Interviewer: The target is a Rap1a immunity protein domain-containing protein from an unclassified Brevundimonas: MSLIAAFAAGLALSASPSPQTDALSDLKPADRADLQCMTLLTAMVGAEQNETTRLTLTSGITYYLGRLQGRTPDVKWVDRLMAYARTEPTAALEANRTRCAGEMQEMGRVMTAAASGG

The starting binder is a nanobody, numbered sequentially rather than by an antibody scheme: QVQLQESGGGLVQAGGSLRLSCAASGNTSGIFLMGWYRQAPGKEREFVAGITSLGTSYADSVKGRFTISRDNAKNTVYLQMNSLKPEDTAVYYCAAKGLAEEGDYWGQGTQVTVSS

Modelled complex:
């Protein structure tokens, strides 16, 4: 359990539209979803030792950053990611794992199908 | 379990510099975000600087004066504090976040006092 009240307040934050839990309320749904995946992948690559897995995670991060910057270019997305990661409870970051993995698997199928079908 | 140990605090005159260190020990393999917070007497704790594999982030009040860096081999994060001002006087806390079960870890703090 964190000893710092601000992390506890961030974890317990459920009411305010201010920075942590509601910080993403100003984002379009697609941007919120992509930021969540980019953040999870950033956390995963930070903990990963296997080179092939790190490359895959980094490719996923670049994929989501490209989507975010293409859709909403006026946001400094790496800064936004850092603020989000700083305040988000770990369980909330992990809750996106299945969706993000599915999206990355689907992109893999798209790339494979294009290569096969020529 | 992760333990964070800060060092490098002390008394310094305005305009001076200090370098804080935060060494992480224990099962550190899941840590992805490390950073510094500070709390002055009678005030709420505030974010100072953070670092991940994607980059660094700073509070506006310290940009250009403070630099966060990391030695990944040692699991140690540094805060180089230059051009110190009396309003930088605070207890500085190291923090780390991981994807492991609890995810958040804090040091005991180190005092920085900037005299005019």
């Amino acid at each position: 359990m964190s000893l710092i009240a601000a992390f506890a307040a961030g974890l317990a934050l459920s009411a305010s539209p201010s920075p942590q839990t509601d910080a993403l309320s100003d984002l379009k749904p697609a941007d919120r979803a992509d930021l969540q995946c980019m953040t999870l992948l950033t956390a995963m690559v930070g903990a990963e030792q296997n080179e092939t897995t790190r490359l895959t995670l980094t490719s996923g991060i670049t994929y989501y950053l490209g989507r975010l910057q293409g859709r909403t270019p006026d946001v400094k997305w790496v800064d936004r990611l850092m603020a989000y990661a700083r305040t988000e409870p770990t369980a909330a970051l992990e809750a996106n794992r299945t969706r993000c993995a599915g999206e990355m698997q689907e992109m893999g199928r798209v790339m494979t199908a294009a290569a096969s079908g020529g | 379990q992760v333990q964070l140990q800060e060092s490098g605090g002390g008394l310094v005159q305005a305009g001076g510099s200090l370098r804080l260190s935060c060494a992480a020990s224990g099962n550190t393999s899941g840590i992805f975000l490390m950073g510094w917070y500070r709390q002055a007497p009678g005030k709420e704790r505030e974010f100072v600087a953070g670092i991940t594999s994607l980059g660094t982030s700073y509070a506006d009040s310290v940009k250009g004066r403070f630099t966060i860096s990391r030695d990944n081999a040692k699991n140690t994060v540094y805060l180089q504090m230059n051009s110190l001002k009396p309003e930088d006087t605070a207890v500085y806390y190291c923090a780390a976040k991981g994807l492991a079960e609890e995810g958040d870890y804090w040091g005991q703090g180190t005092q920085v006092t900037v005299s005019s």

Where does it sit?

Designer: On a mostly helical surface. Its CDR1 loop meets the target's Ala43, Ala85 and Arg86, CDR2 lies against Thr42 and Met82, and CDR3 reaches Met44 and Glu94. All structures and binding outcomes here are predicted, not measured.

Interviewer: Would L54V with A100K be a gain or a loss for binding?

Designer: A predicted gain, so both carry forward. In CDR2, valine keeps leucine's contacts with target Thr42, Ile61 and Leu81 but gives up Val78. Lys100 in CDR3 finds no steady partner, while binder Lys97 adds hydrogen bonds to the target backbone at Ala85 and Arg86. Neither edit can take sole credit.

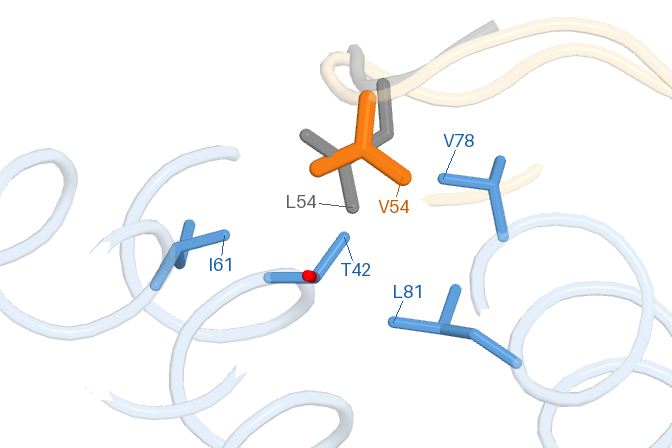
L54V with target Thr42, Ile61, Val78 and Leu81, showing the old side chain in gray, the new in orange and target residues in blue. The close-ups each come from a single predicted structure, whose polar contacts are dashed; the description keeps to bonds found in a majority of the models.

Interviewer: Is S57R likely to hurt the interaction?

Designer: Yes, the prediction is far worse. This CDR2 serine rests against target Met82. Arginine keeps that contact and hydrogen-bonds to the backbone of Asp79, but brings its positive charge near target Arg86. Repulsion probably outweighs the new bond.

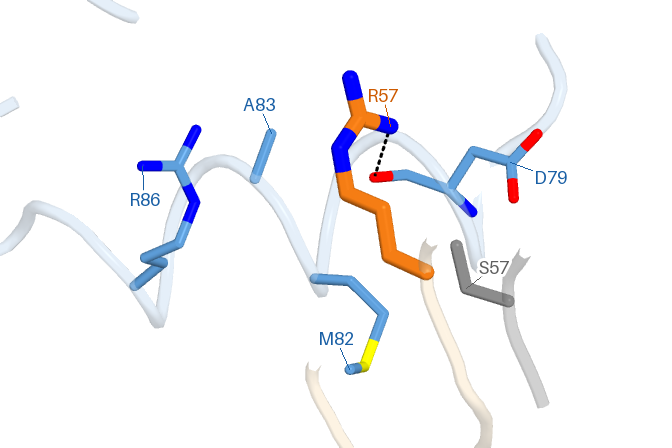
S57R with target Asp79, Met82, Ala83 and Arg86.

Interviewer: How would binding shift with G55Q?

Designer: It is predicted to stay about level, so glycine remains. Where that CDR2 glycine grazes target Met82, glutamine hydrogen-bonds to Thr42 and leans on Val78. However, binder Val54 loses its packing, which may cancel the benefit.

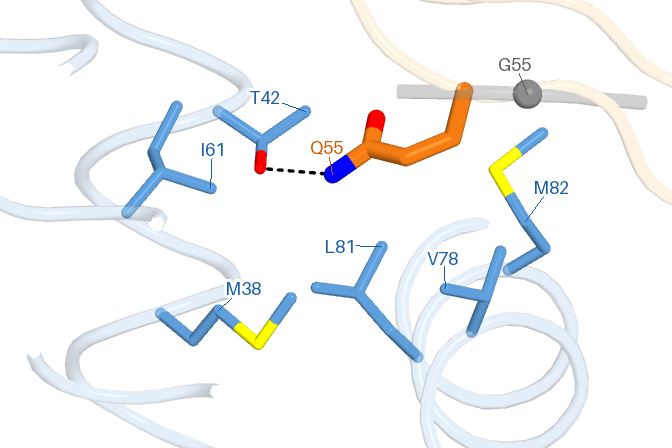
G55Q with target Thr42, Val78 and Met82.

Interviewer: Does G30Y bind more poorly than the best design so far?

Designer: No, predicted binding is comparable, and the edit is dropped. Glycine and tyrosine at this CDR1 position both only brush target Ala47, so the ring seems to add little.

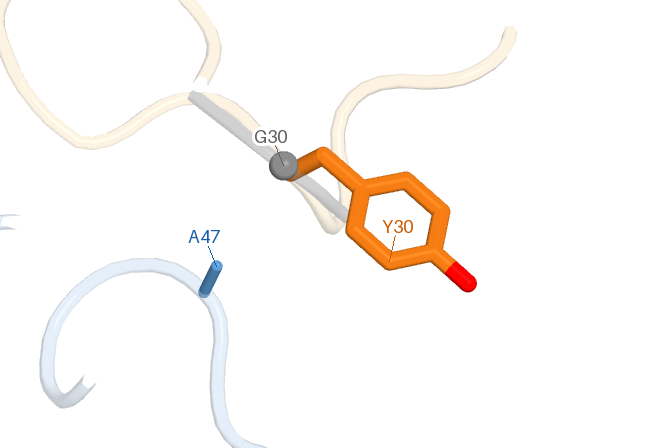
G30Y with target Ala47.

Interviewer: Does L99W tend to improve or spoil binding?

Designer: It improves modelled binding and is kept. Leucine in CDR3 touches target Ala43, Met44 and Glu94. Tryptophan holds those and extends to Leu40, Ala47, Thr90 and Leu93, suggesting that its broad ring better fills this largely hydrophobic patch. Binder Ser57 also gains a hydrogen bond to target Asp79, although Lys97 loses the bonds it acquired in the first step.

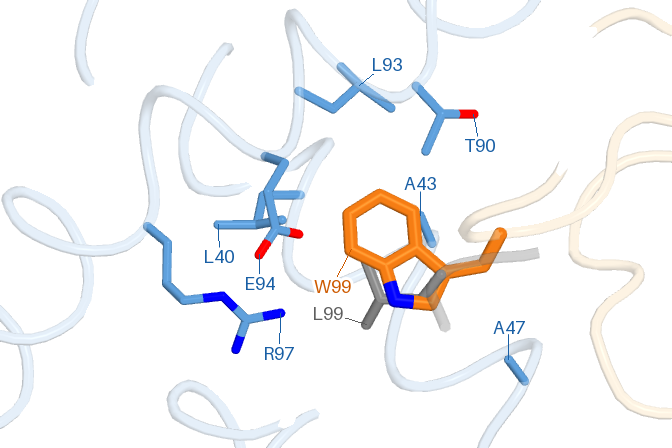
L99W with target Leu40, Ala43, Ala47, Thr90, Leu93 and Glu94.

Interviewer: Would G55P be a gain or a loss?

Designer: A predicted loss. Proline presses against target Val78 and Met82, which glycine only skims, but binder Val54 comes away from target Thr42 and Leu81. Glutamine also disturbs Val54 without a net penalty, so proline's rigid backbone may be the extra cost.

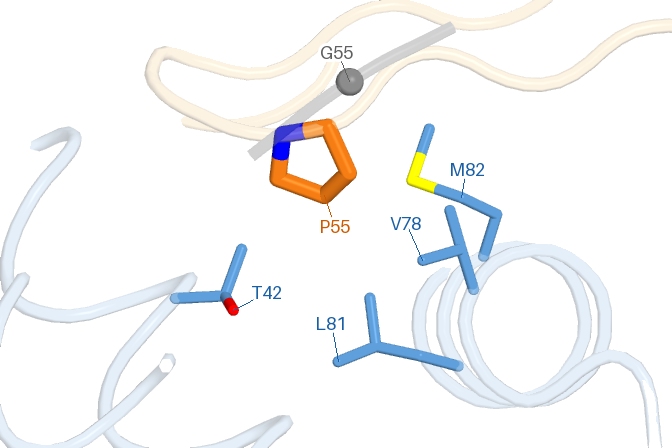
G55P with target Thr42, Val78, Leu81 and Met82.

Interviewer: Is F32R likely to hurt?

Designer: Yes, predicted binding falls sharply. The CDR1 phenylalanine lies on target Ala43 and Gly46. Arginine keeps Ala43 and hydrogen-bonds to Thr90 and the backbones of Ala85 and Glu88, but binder Leu33 loses target Met82 and Ala85. Polar bonds apparently cannot replace a flat ring lying against small helix residues.

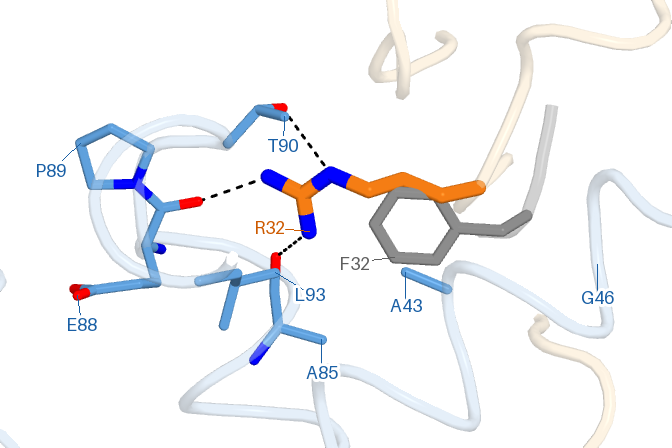
F32R with target Ala43, Gly46, Ala85, Glu88 and Thr90.

Interviewer: How would binding shift if the binder took on T56K?

Designer: It is expected to weaken. Threonine in CDR2 lightly touches target Val78, Asp79 and Met82, and lysine brushes just Val78 and Asp79. Such faint contacts don't explain the loss.

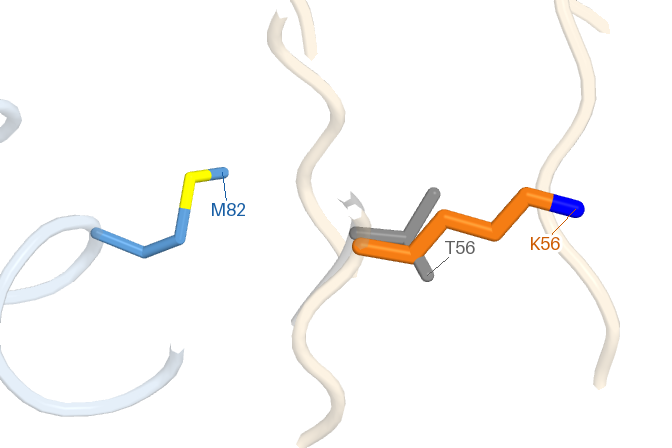
T56K with target Met82.

Interviewer: Is the I51T variant a poorer binder than the best design so far?

Designer: No, computed binding is similar, and isoleucine stays. Either residue at this CDR2 position only grazes target Met82, so there is probably little direct contact at stake.

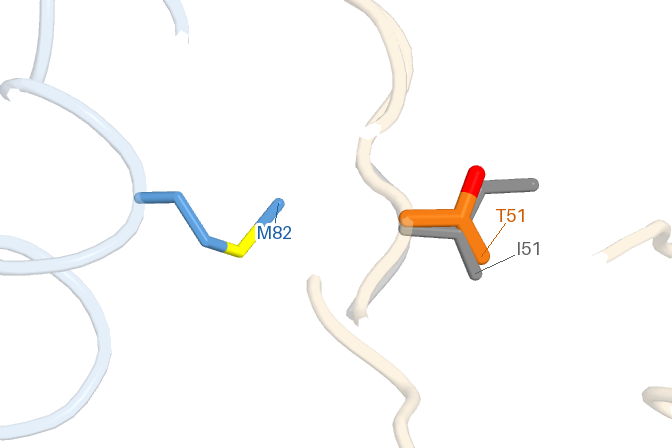
I51T with target Met82.

Interviewer: Do L33V and K100I together improve or spoil binding?

Designer: They spoil predicted binding badly. Leu33 in CDR1 nestles against target Met82, Ala85 and Arg86, whereas the shorter valine scarcely reaches Met82 and Ala85. Binder Ile100 settles on target Ala47, which Trp99 loses. This step alone cannot divide the blame.

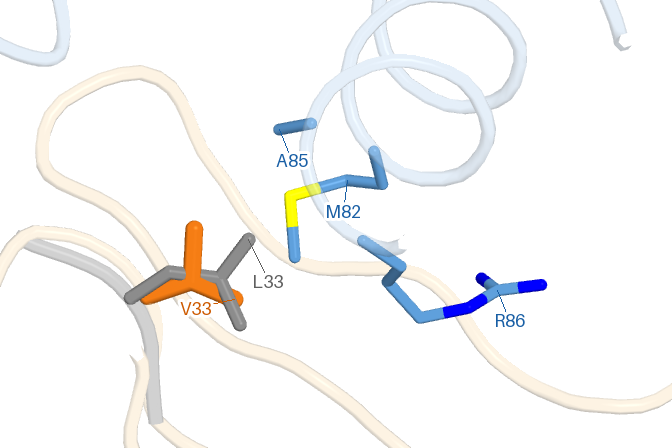
L33V with target Met82, Ala85 and Arg86.

Interviewer: Would K100I alone be a gain or a loss?

Designer: A predicted loss, though smaller than the pair's, which suggests that L33V does harm of its own. Isoleucine removes a positive charge near target Arg97 and adds packing against Ala47. Both sound favorable, but binder Phe32 loses target Gly46, which may be the cost.

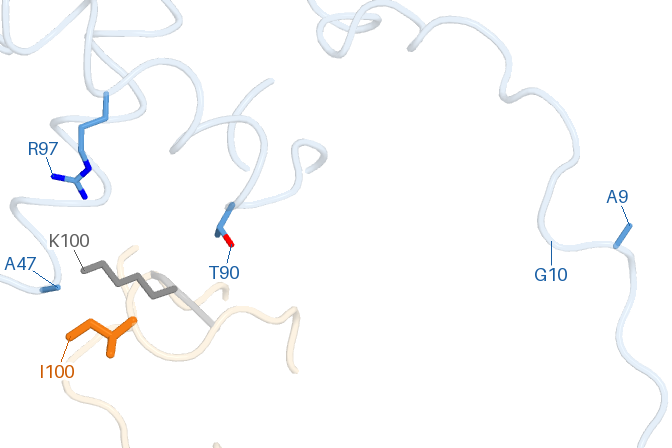
K100I with target Ala47, Thr90 and Arg97.

Interviewer: Is I31S with S53L likely to hurt the interaction?

Designer: Yes, it is predicted to. In CDR1, serine loses isoleucine's faint touch on target Gly46. In CDR2, leucine packs against target Val45, which serine only skims. Meanwhile binder Phe32 leaves target Gly46, and binder Thr52 and Val54 leave target Thr42. Those losses may outweigh the new contact, but neither edit is isolated.

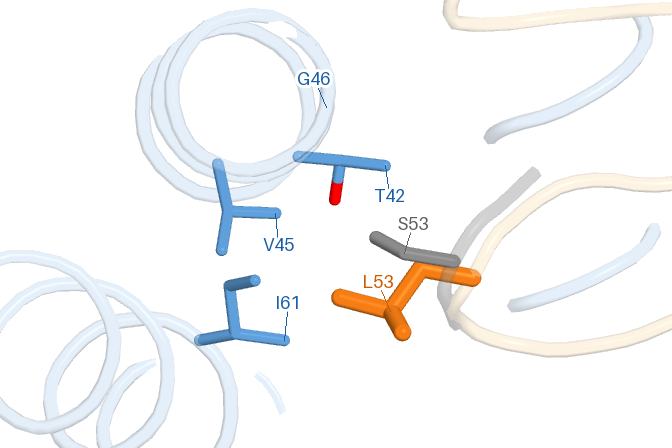
S53L with target Thr42, Val45, Gly46 and Ile61.

Interviewer: How would binding shift with L33P?

Designer: It is predicted to weaken greatly. Proline still meets target Met82 and Ala85 but, like valine, misses Arg86. Again, binder Phe32 and Trp99 lose target Gly46 and Ala47, respectively. Leucine's reach seems to help seat both rings.

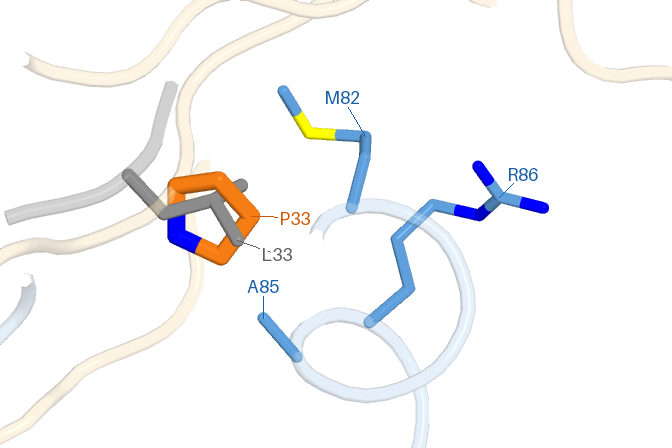
L33P with target Met82, Ala85 and Arg86.

Interviewer: Does G30F with F32T bind more poorly than the best design so far?

Designer: Yes, far more poorly in the prediction. Binder Phe30, like glycine, hardly touches the target. Thr32 keeps target Gly46 and hydrogen-bonds to the backbone of Thr42, but loses Ala43. Losing the ring at position 32 is the likelier cause, given F32R, though the edits aren't separated.

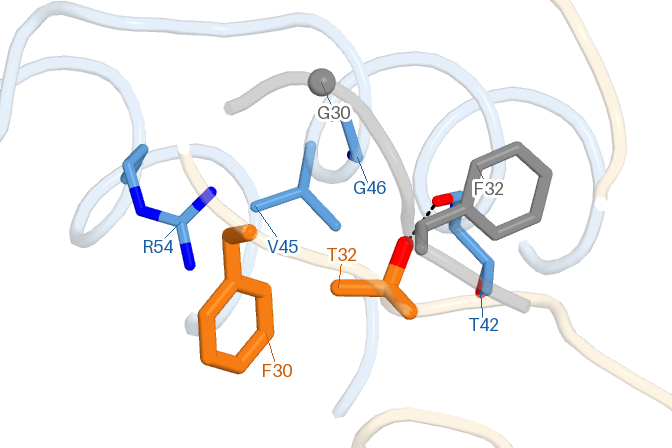
F32T and G30F, with the old binder laid onto the new pose, beside target Thr42, Val45, Gly46 and Arg54.

Interviewer: Does G30R tend to improve or spoil binding?

Designer: It improves predicted binding and carries forward. Arginine only brushes target Ala47, as glycine does, so its own contacts don't explain the gain. The effect may be indirect: binder Phe32 now touches target Thr90, and binder Lys100 gains a backbone hydrogen bond with that same residue.

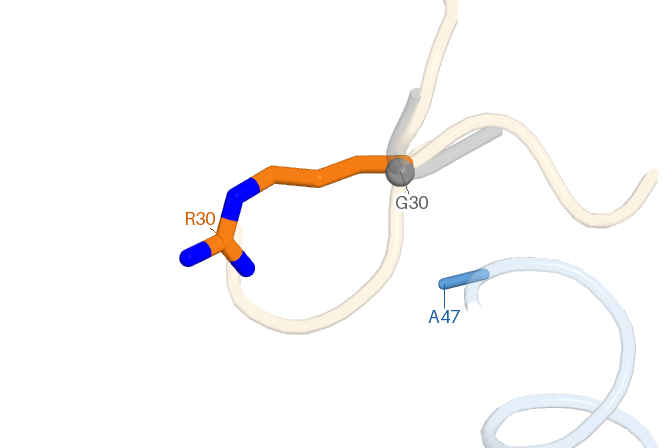
G30R with target Ala47.

Interviewer: Would G55T be a gain or a loss?

Designer: Neither, by prediction, so glycine stays. Threonine makes fuller contact with target Val78, but binder Val54 loses target Thr42 and Ile61. As with glutamine, it looks like an even trade.

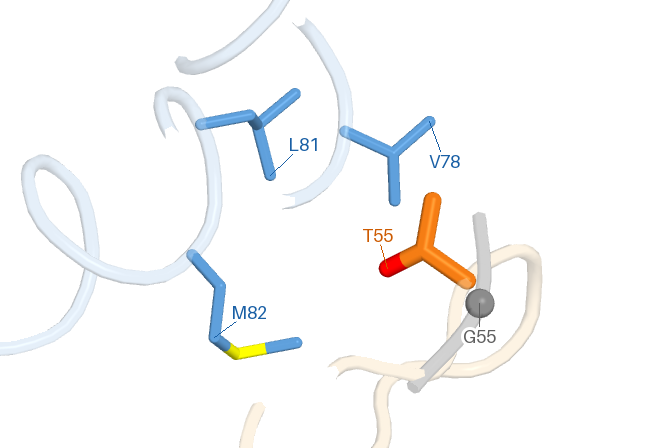
G55T with target Val78, Leu81 and Met82.

Interviewer: Which design is best overall?

Designer: The one carrying G30R, L54V, L99W and A100K. It is predicted to bind far better than the start, with a confidently modelled interface: QVQLQESGGGLVQAGGSLRLSCAASGNTSRIFLMGWYRQAPGKEREFVAGITSVGTSYADSVKGRFTISRDNAKNTVYLQMNSLKPEDTAVYYCAAKGWKEEGDYWGQGTQVTVSS

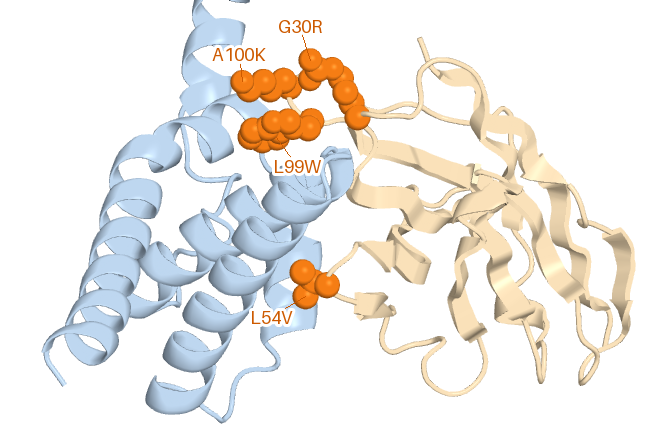
The final complex, with the target pale blue, the binder pale orange and side chains that differ from the start as orange spheres.

Interviewer: What does this target want from a binder?

Designer: The predictions favor hydrophobic packing against its helices: a large aromatic at binder position 99 over target Leu40, Met44 and Leu93, phenylalanine at 32 on target Ala43 and Gly46, and leucine at 33 spanning target Met82, Ala85 and Arg86. Compact side chains suit CDR2, with Thr52 and Val54 on target Thr42, and Ser57 hydrogen-bonded to target Asp79. Around these, binder Lys63 forms a salt bridge with Asp79, and binder Lys97 bonds to the target backbone at Glu88. Arginine at 30 and lysine at 100 are favored for less clear reasons.

The predictions disfavor removing the ring at 32, shortening 33, placing proline at 55, or putting lysine at 56 or arginine at 57. They also give little reward for a new contact that unseats a neighbor.